A minibinder for a Nif11-like leader peptide family natural product from Polyangium

The starting design is a helical minibinder of 90 residues that lays its second and third helices against the target, a Nif11-like leader peptide family natural product from Polyangium. Every structure and every effect on binding described here is computed rather than measured.

Target sequence, possibly a single domain: MSKKSVEELIGRALTDVEFRKKLLAAPEATLTAEGYEAGPEVIEAIKSANPDEVNAMAQGLESQMAQRKAAS

Starting design: SRILEKAIPRIAKVVEDNLGEEAAGVLYDLFTFAAALSNGKPEKADKLIILILKSYIRGHFPVPEELVKKIEKAAKKIMKEAIEEDKALN

Predicted starting complex, target first:
Amino acid sequence: MSKKSVEELIGRALTDVEFRKKLLAAPEATLTAEGYEAGPEVIEAIKSANPDEVNAMAQGLESQMAQRKAAS
Amino acid sequence: SRILEKAIPRIAKVVEDNLGEEAAGVLYDLFTFAAALSNGKPEKADKLIILILKSYIRGHFPVPEELVKKIEKAAKKIMKEAIEEDKALN
Repeated sequence: MSKKSVEELIGRALTDVEFRKKLLAAPEATLTAEGYEAGPEVIEAIKSANPDEVNAMAQGLESQMAQRKAAS
Repeated sequence: SRILEKAIPRIAKVVEDNLGEEAAGVLYDLFTFAAALSNGKPEKADKLIILILKSYIRGHFPVPEELVKKIEKAAKKIMKEAIEEDKALN
């Protein structure tokens, strides 16, 4: 019954390439279909984001997370 | 953005001191990604960072609301100080 949180939304957008692509292409439809709770400030940020820069950042962060696991 | 580069590590340190190193690492990555979503603009990123911070704490830690507010207040103060420090360089 409870909606998925903003934290969960951002984490999934970071790690799930296909979800990220859908979210950037159609933010409101994707959020509704997947059951995420997001206010207008989150929606506006996603709508105004640069998909290429967001994708590049996500790939970089995934690489850093993998290196941190290997180092520990 | 210079402002976010200063603020994010400081906010992550507040998380570490109150909730531990693992939480700080997770939130650091989420804050960095949120900055990308905000095109590096502090006024947009601030709102996303605060929302992510509160959502994470409430979903993962059985802590009193007073602690959530304390961490939120510290994060907002850090962001304000980073903005003011950036103005001082002009």

On binder helix 2, Leu30, Thr32, Phe33, Ala36 and Leu37 cover a hydrophobic surface that includes target Ile10, Leu14, Val54, Met57 and Leu61. At its edge, binder Asp29 forms a salt bridge with target Arg68. Binder Asn39, in the following loop, hydrogen-bonds to the backbone of target Ser48. Helix 3 runs past target Glu41 and Val42, and its Ser55 hydrogen-bonds to target Ser5 and the backbone of target Glu7. Each variant is made from the current lead, initially this design, and compared with it. Mutations always refer to the binder.

1. The first variant combines p.Asn39Phe, at the loop residue bonded to target Ser48, with p.Leu51Arg, at a helix 3 leucine that grazes target Val6, Glu41 and Val42. The pair is predicted to weaken binding. Arg51 hydrogen-bonds to the backbone of target Ala38, but Phe39 only brushes target Glu53. The hydrogen bonds to target Ser48 and the Glu7 backbone disappear, which probably outweighs the gain.

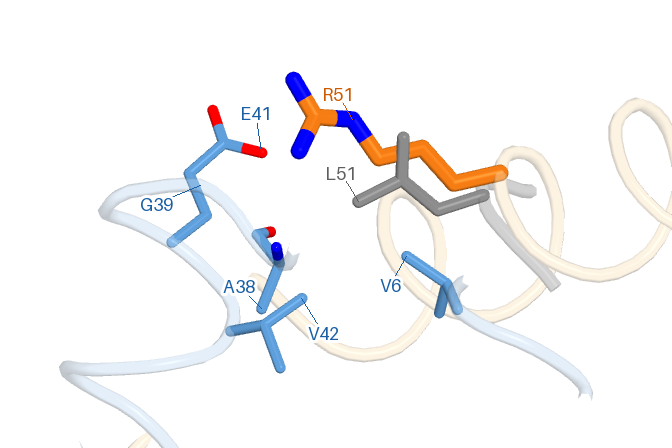
The p.Leu51Arg site near target Val6, Ala38, Glu41 and Val42, with the old side chain gray, the new one orange and target residues blue. Only one of the repeated predictions is pictured each time, with dashes for its possible hydrogen bonds; some don't hold up in repeat predictions, and the text doesn't count them.

2. On helix 2, p.Leu30Lys and p.Leu37Arg replace leucines that rest on target Ile10 and Val54, respectively. Together they are expected to reduce affinity sharply. The variant cannot be placed reliably on the target, so its contacts are unknown. Burying a charge against a hydrophobic surface is costly, and at least one of the new side chains may pay that price.

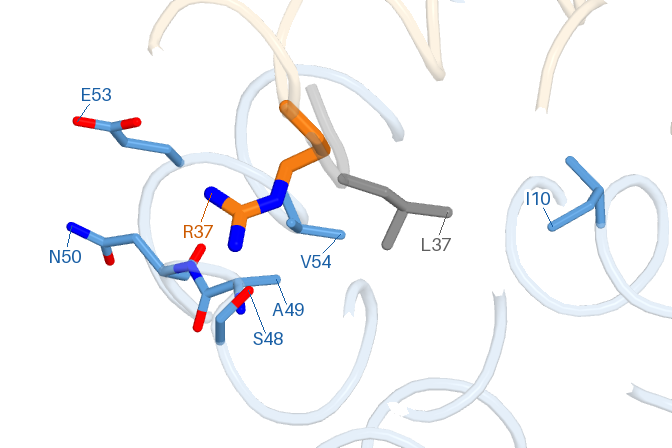
The p.Leu37Arg mutation, superimposed on the earlier design's pose, near target Ile10, Ala49, Glu53 and Val54.

3. Next, p.Ala36Phe enlarges a residue lying against target Met57, and p.Ser55Asn alters the hydrogen-bond partner of target Ser5 and Glu7. This variant underperforms badly in silico. No dependable binding arrangement emerges. A ring may not fit where alanine sits, but its effect cannot be separated from that of the asparagine.

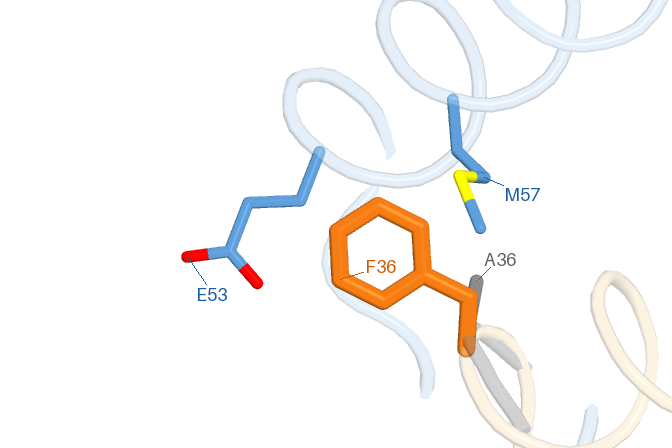
The p.Ala36Phe site beside target Glu53 and Met57.

4. Now p.Leu30Lys appears alone, replacing the leucine on target Ile10. It is predicted to strengthen binding, and the variant becomes the current lead. Lys30 keeps that contact while adding a salt bridge to target Glu7 and a hydrogen bond to its backbone. Binder His60 also bonds to that glutamate, and binder Phe33 trades target Ile10 and Leu61 for Arg20. Lysine seems to suit this border, its hydrocarbon stem covering the isoleucine while its charged tip reaches the acid. The result also points to p.Leu37Arg as the problem in variant 2.

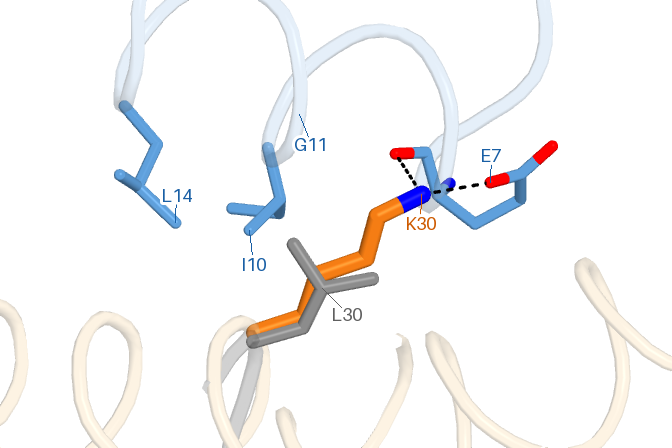
The p.Leu30Lys site with target Glu7, Ile10, Gly11 and Leu14.

5. The mutation p.Asp29Glu lengthens the helix 2 acid that touches target Leu61 and Met65 and pairs with target Arg68. It is predicted to be neutral and is not adopted here. Glu29 retains the salt bridge and the methionine contact, while target Leu61 passes to binder Phe33. Either acid apparently reaches the arginine.

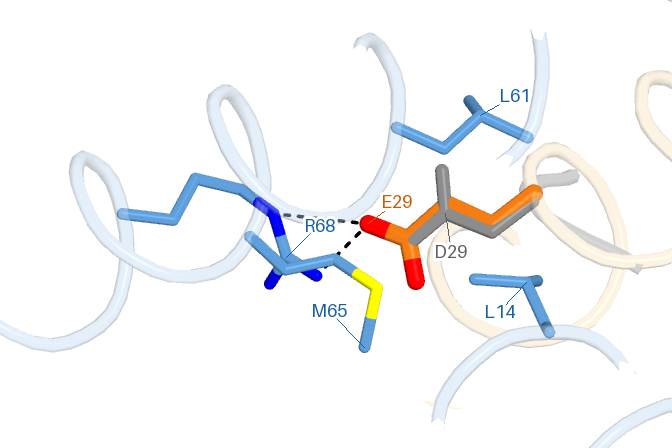
The p.Asp29Glu site facing target Leu61, Met65 and Arg68.

6. Two central helix 2 residues change. With p.Phe33Met, the ring lying among target Ala13, Leu14, Arg20, Val54 and Ala58 is removed, and p.Leu37Arg replaces the leucine on target Val54. Binding is predicted to diminish greatly, and the modelled complex is too uncertain to interpret. Arg37 is again a likely culprit, leaving the effect of methionine unresolved.

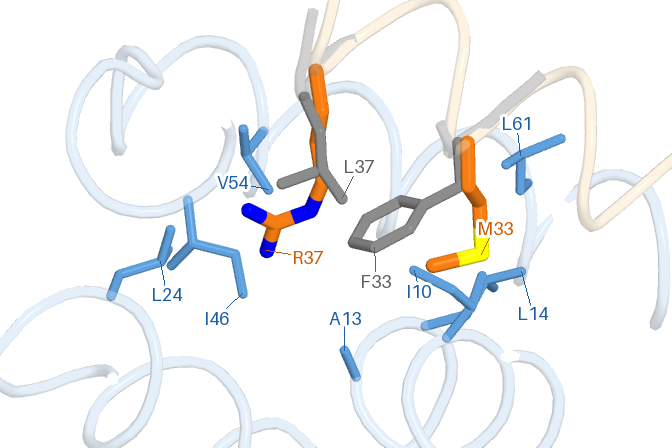
The p.Phe33Met and p.Leu37Arg mutations, overlaid on the earlier design's pose, among target Ile10, Leu14, Ile46 and Val54.

7. This variant carries p.Lys30Arg, at the partner of target Glu7; p.Phe33Tyr, at the central ring; and p.Ile52Val, at a helix 3 contact with target Ile10. It underperforms in silico by a wide margin. Arg30 keeps the polar bonds, Tyr33 occupies much the same patch, and Val52 touches target Glu7 instead of Ile10. These contacts hardly explain so large a drop, though a buried hydroxyl or thinner hydrophobic cover could contribute.

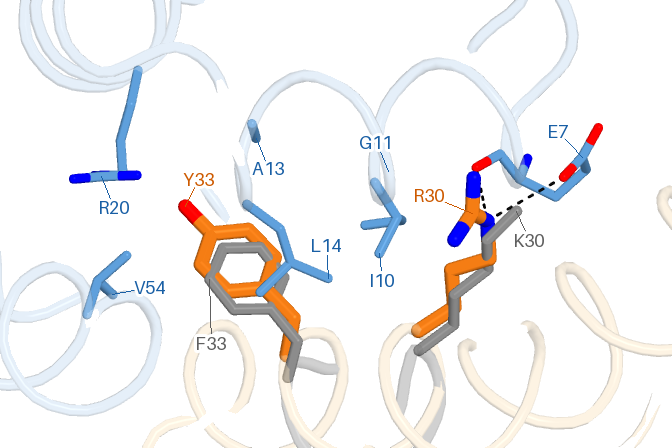
The p.Phe33Tyr and p.Lys30Arg sites with target Glu7, Ile10, Leu14 and Val54.

8. Here p.Asp29Glu returns opposite target Arg68, joined by p.Ser55Glu, at the serine bonded to target Ser5 and Glu7, and p.Val68Ile, at a helix 4 position with no stable target contact. The combination is expected to enhance affinity, and all three mutations enter the current lead. Glu29 keeps its salt bridge, Ile68 stays off the target, and Glu55 hydrogen-bonds to the backbone of target Val6 and Glu7. Binder Lys47 pairs with target Glu41 and binder Leu51 settles on target Val6, although binder His60 loses its hydrogen bond. Backbone NH groups at the start of a helix welcome a carboxylate, so Glu55 is a plausible contributor, but it is not tested alone.

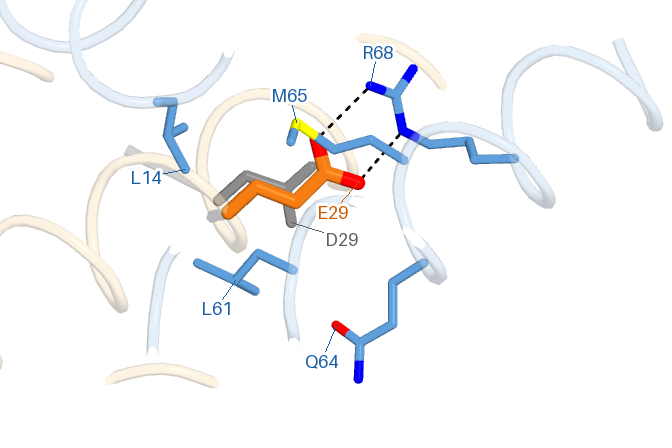
The p.Asp29Glu site near target Leu61, Gln64, Met65 and Arg68.

9. In helix 2, p.Leu27Ser changes a residue that does not engage the target, and p.Glu29Ala removes the acid contacting target Met65 and Arg68. The pair is predicted to be deleterious. Ala29 merely skims target Leu14 and Leu61. The missing salt bridge is a likely cause, though Ser27 might also loosen the binder's own fold.

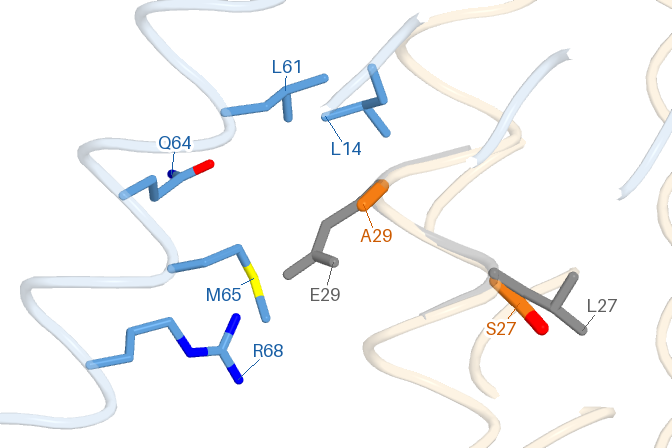
The p.Glu29Ala and p.Leu27Ser sites with target Leu14, Leu61, Met65 and Arg68.

10. The mutation p.Thr32Ser trims a helix 2 residue lying on target Met57 and Leu61, while p.Asp46Glu extends a helix 3 acid with no regular target partner. The variant outperforms the current lead in silico and replaces it. Ser32 keeps both neighbors, and Glu46 gains none. Binder Leu37 now reaches target Ile46, as binder Leu48 leaves target Val42. A subtle reseating may be responsible, but the contacts give no clear explanation.

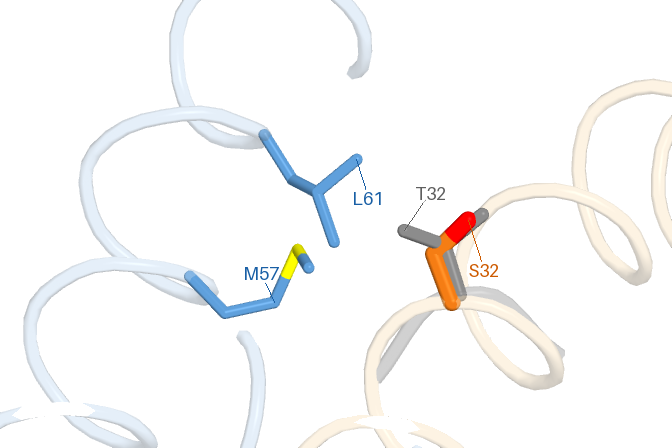
The p.Thr32Ser site against target Met57 and Leu61.

11. With p.Ala36Ser, a hydroxyl is added beside target Val54 and Met57, and p.Gly59Glu replaces a helix 3 glycine that lacks a lasting target contact. Affinity is expected to be reduced. Ser36 keeps the same neighbors, and Glu59 hydrogen-bonds to target Ser5 but lies close to target Glu7 and Glu8. Charge repulsion, or a polar group on a hydrophobic surface, may cost more than the new bond returns.

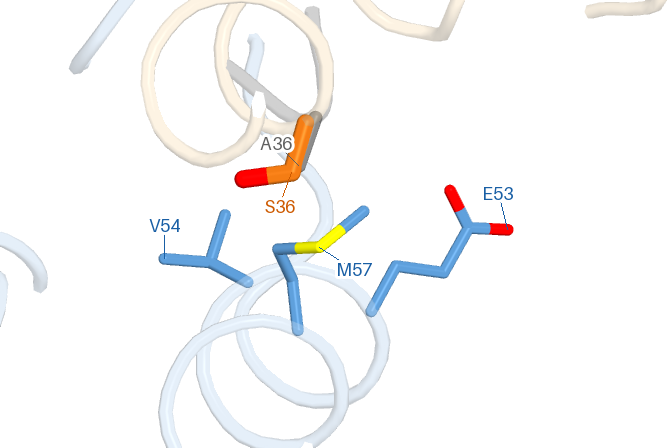
The p.Ala36Ser site with target Glu53, Val54 and Met57.

12. Early in helix 2, p.Glu21Pro replaces a residue outside the interface. The change is predicted to be neutral and is left behind. Pro21 likewise stays clear of the target. Proline is often tolerated in a helix's first turn, which may apply here.

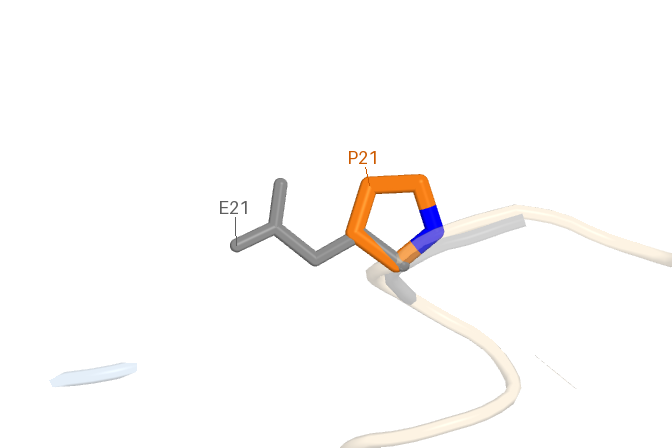
The p.Glu21Pro site, with no target residue near enough to draw.

13. On helix 3, p.Leu51Asp replaces the leucine touching target Val6, and p.Glu55Ser reverts the glutamate bonded to the backbone of target Val6 and Glu7. This is predicted to weaken binding severely. Asp51 still touches the valine, while Ser55 keeps only the backbone bond to target Glu7. Since earlier leads carry serine here, placing an acid against the valine probably adds to any cost of the reversion.

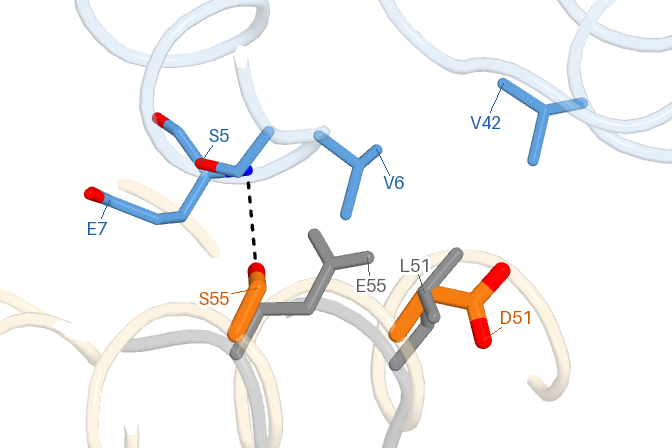
The p.Glu55Ser and p.Leu51Asp sites with target Ser5, Val6, Glu7 and Val42.

14. The single mutation p.Leu37Phe puts a ring where leucine meets target Ile46 and Val54. It is predicted to diminish binding. Phe37 additionally reaches target Ile10, Ala45 and Ala49, but binder Phe33 loses target Ile10 and binder Ser32 loses target Met57. The bulkier residue seems to displace its neighbors, so a longer reach need not mean a better fit.

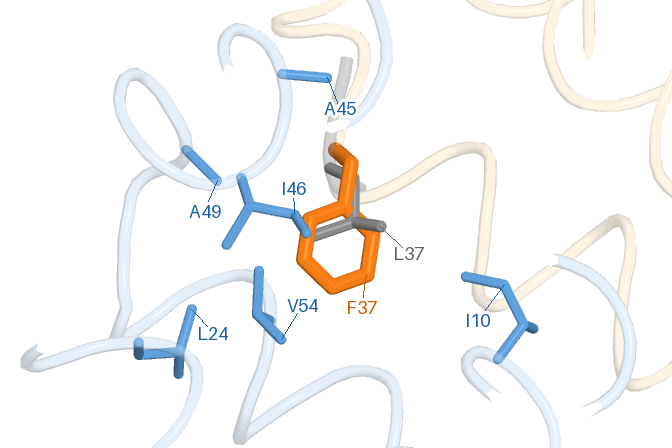
The p.Leu37Phe site among target Ile10, Ala45, Ile46, Ala49 and Val54.

15. At the end of helix 2, p.Ser38Val alters a residue with no consistent target contact, while p.Leu51Ile reshapes the one on target Val6. In silico the variant roughly matches the current lead, which stays. Val38 just brushes target Ala45, Ile51 holds the valine contact, and helix 2 sheds some packing. The small changes may be unimportant or may cancel out.

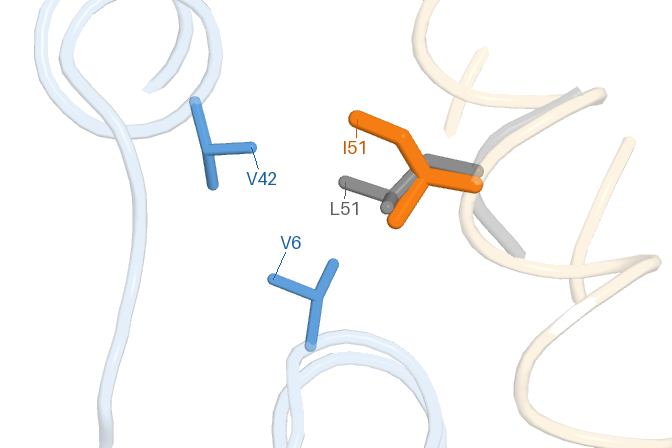
The p.Leu51Ile site beside target Val6 and Val42.

16. On helix 4, p.Lys69Glu reverses the charge of a residue away from the interface. Predicted binding is essentially unchanged, and the mutation is not kept. Glu69 finds no target partner either, presumably the reason its charge matters so little.

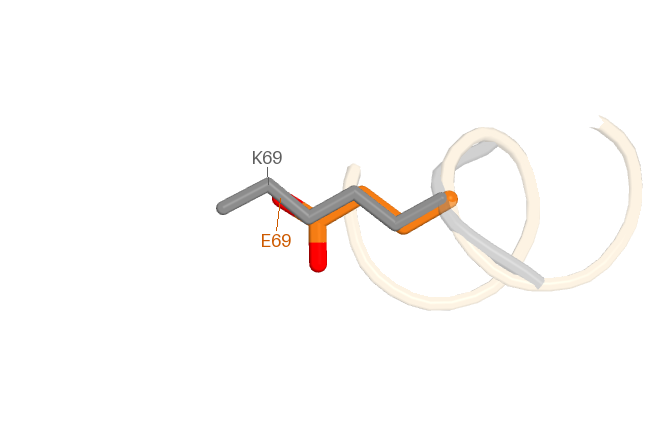
The p.Lys69Glu site, with no target residue within drawing range.

17. Taken alone, p.Leu51Ile replaces the leucine against target Val6. It is predicted to be neutral, so the current lead stands. Ile51 touches target Val6 and Glu41, and binder Leu48 picks up target Ala45. The two aliphatic side chains appear interchangeable here.

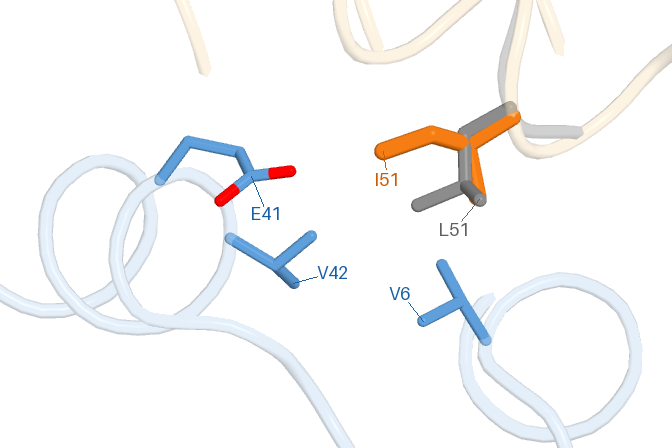
The p.Leu51Ile site with target Val6, Glu41 and Val42.

18. The mutation p.Asp17Glu changes a helix 1 residue off the interface, and p.Glu29Pro replaces the partner of target Met65 and Arg68. The pair is predicted to be strongly deleterious. Glu17 remains uninvolved, while Pro29 touches target Leu61 and Met65 without a salt bridge. Binder Lys30 loses its backbone bond to target Glu7, and packing thins further along helix 2. Proline within this helix probably distorts it, on top of removing the charge.

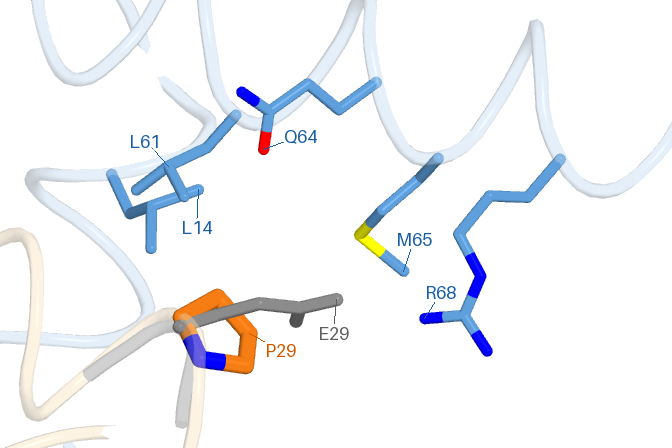
The p.Glu29Pro site facing target Leu61, Met65 and Arg68.

The best design overall is variant 10, which carries p.Asp29Glu, p.Leu30Lys, p.Thr32Ser, p.Asp46Glu, p.Ser55Glu and p.Val68Ile. It far outperforms the starting design in silico, and its interface is predicted with confidence.

Final design: SRILEKAIPRIAKVVEDNLGEEAAGVLYEKFSFAAALSNGKPEKAEKLIILILKEYIRGHFPVPEELIKKIEKAAKKIMKEAIEEDKALN

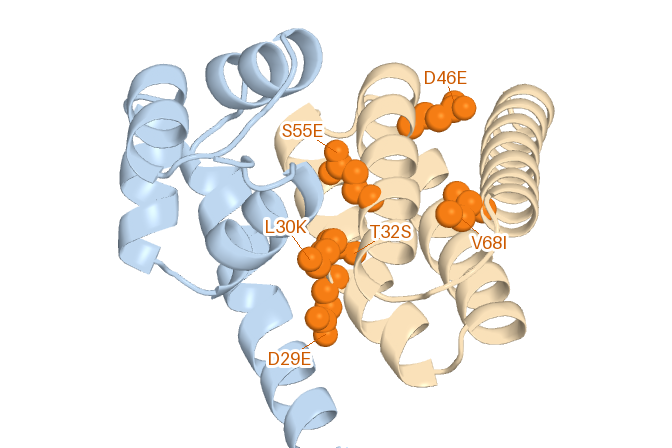
The whole final complex, with the target pale blue, the binder pale orange and side chains that differ from the start as orange spheres.

Against this target, the predictions favor a hydrophobic center bordered by well-placed charges. Binder Phe33 and Leu37 carry the center, covering target Ile10, Ala13, Leu14, Ile46, Val54 and Ala58. Small residues at binder positions 32 and 36 lie against target Met57, binder Ile52 adds cover for target Ile10, and leucine or isoleucine at position 51 meets target Val6.

Around that center, the predictions favor an acid at binder position 29 for target Arg68, lysine at 30 for target Glu7, asparagine at 39 for the backbone of target Ser48, and glutamate at 55 for the backbone of target Val6 and Glu7. Of these, only Lys30 shows a predicted gain as a single mutation.

The clearest things to avoid are arginine or phenylalanine at binder position 37. Combined mutations also argue, less directly, against a charge at 51, alanine or proline at 29, larger or more polar residues at 36, and an extra acid at 59, beside target Glu7 and Glu8.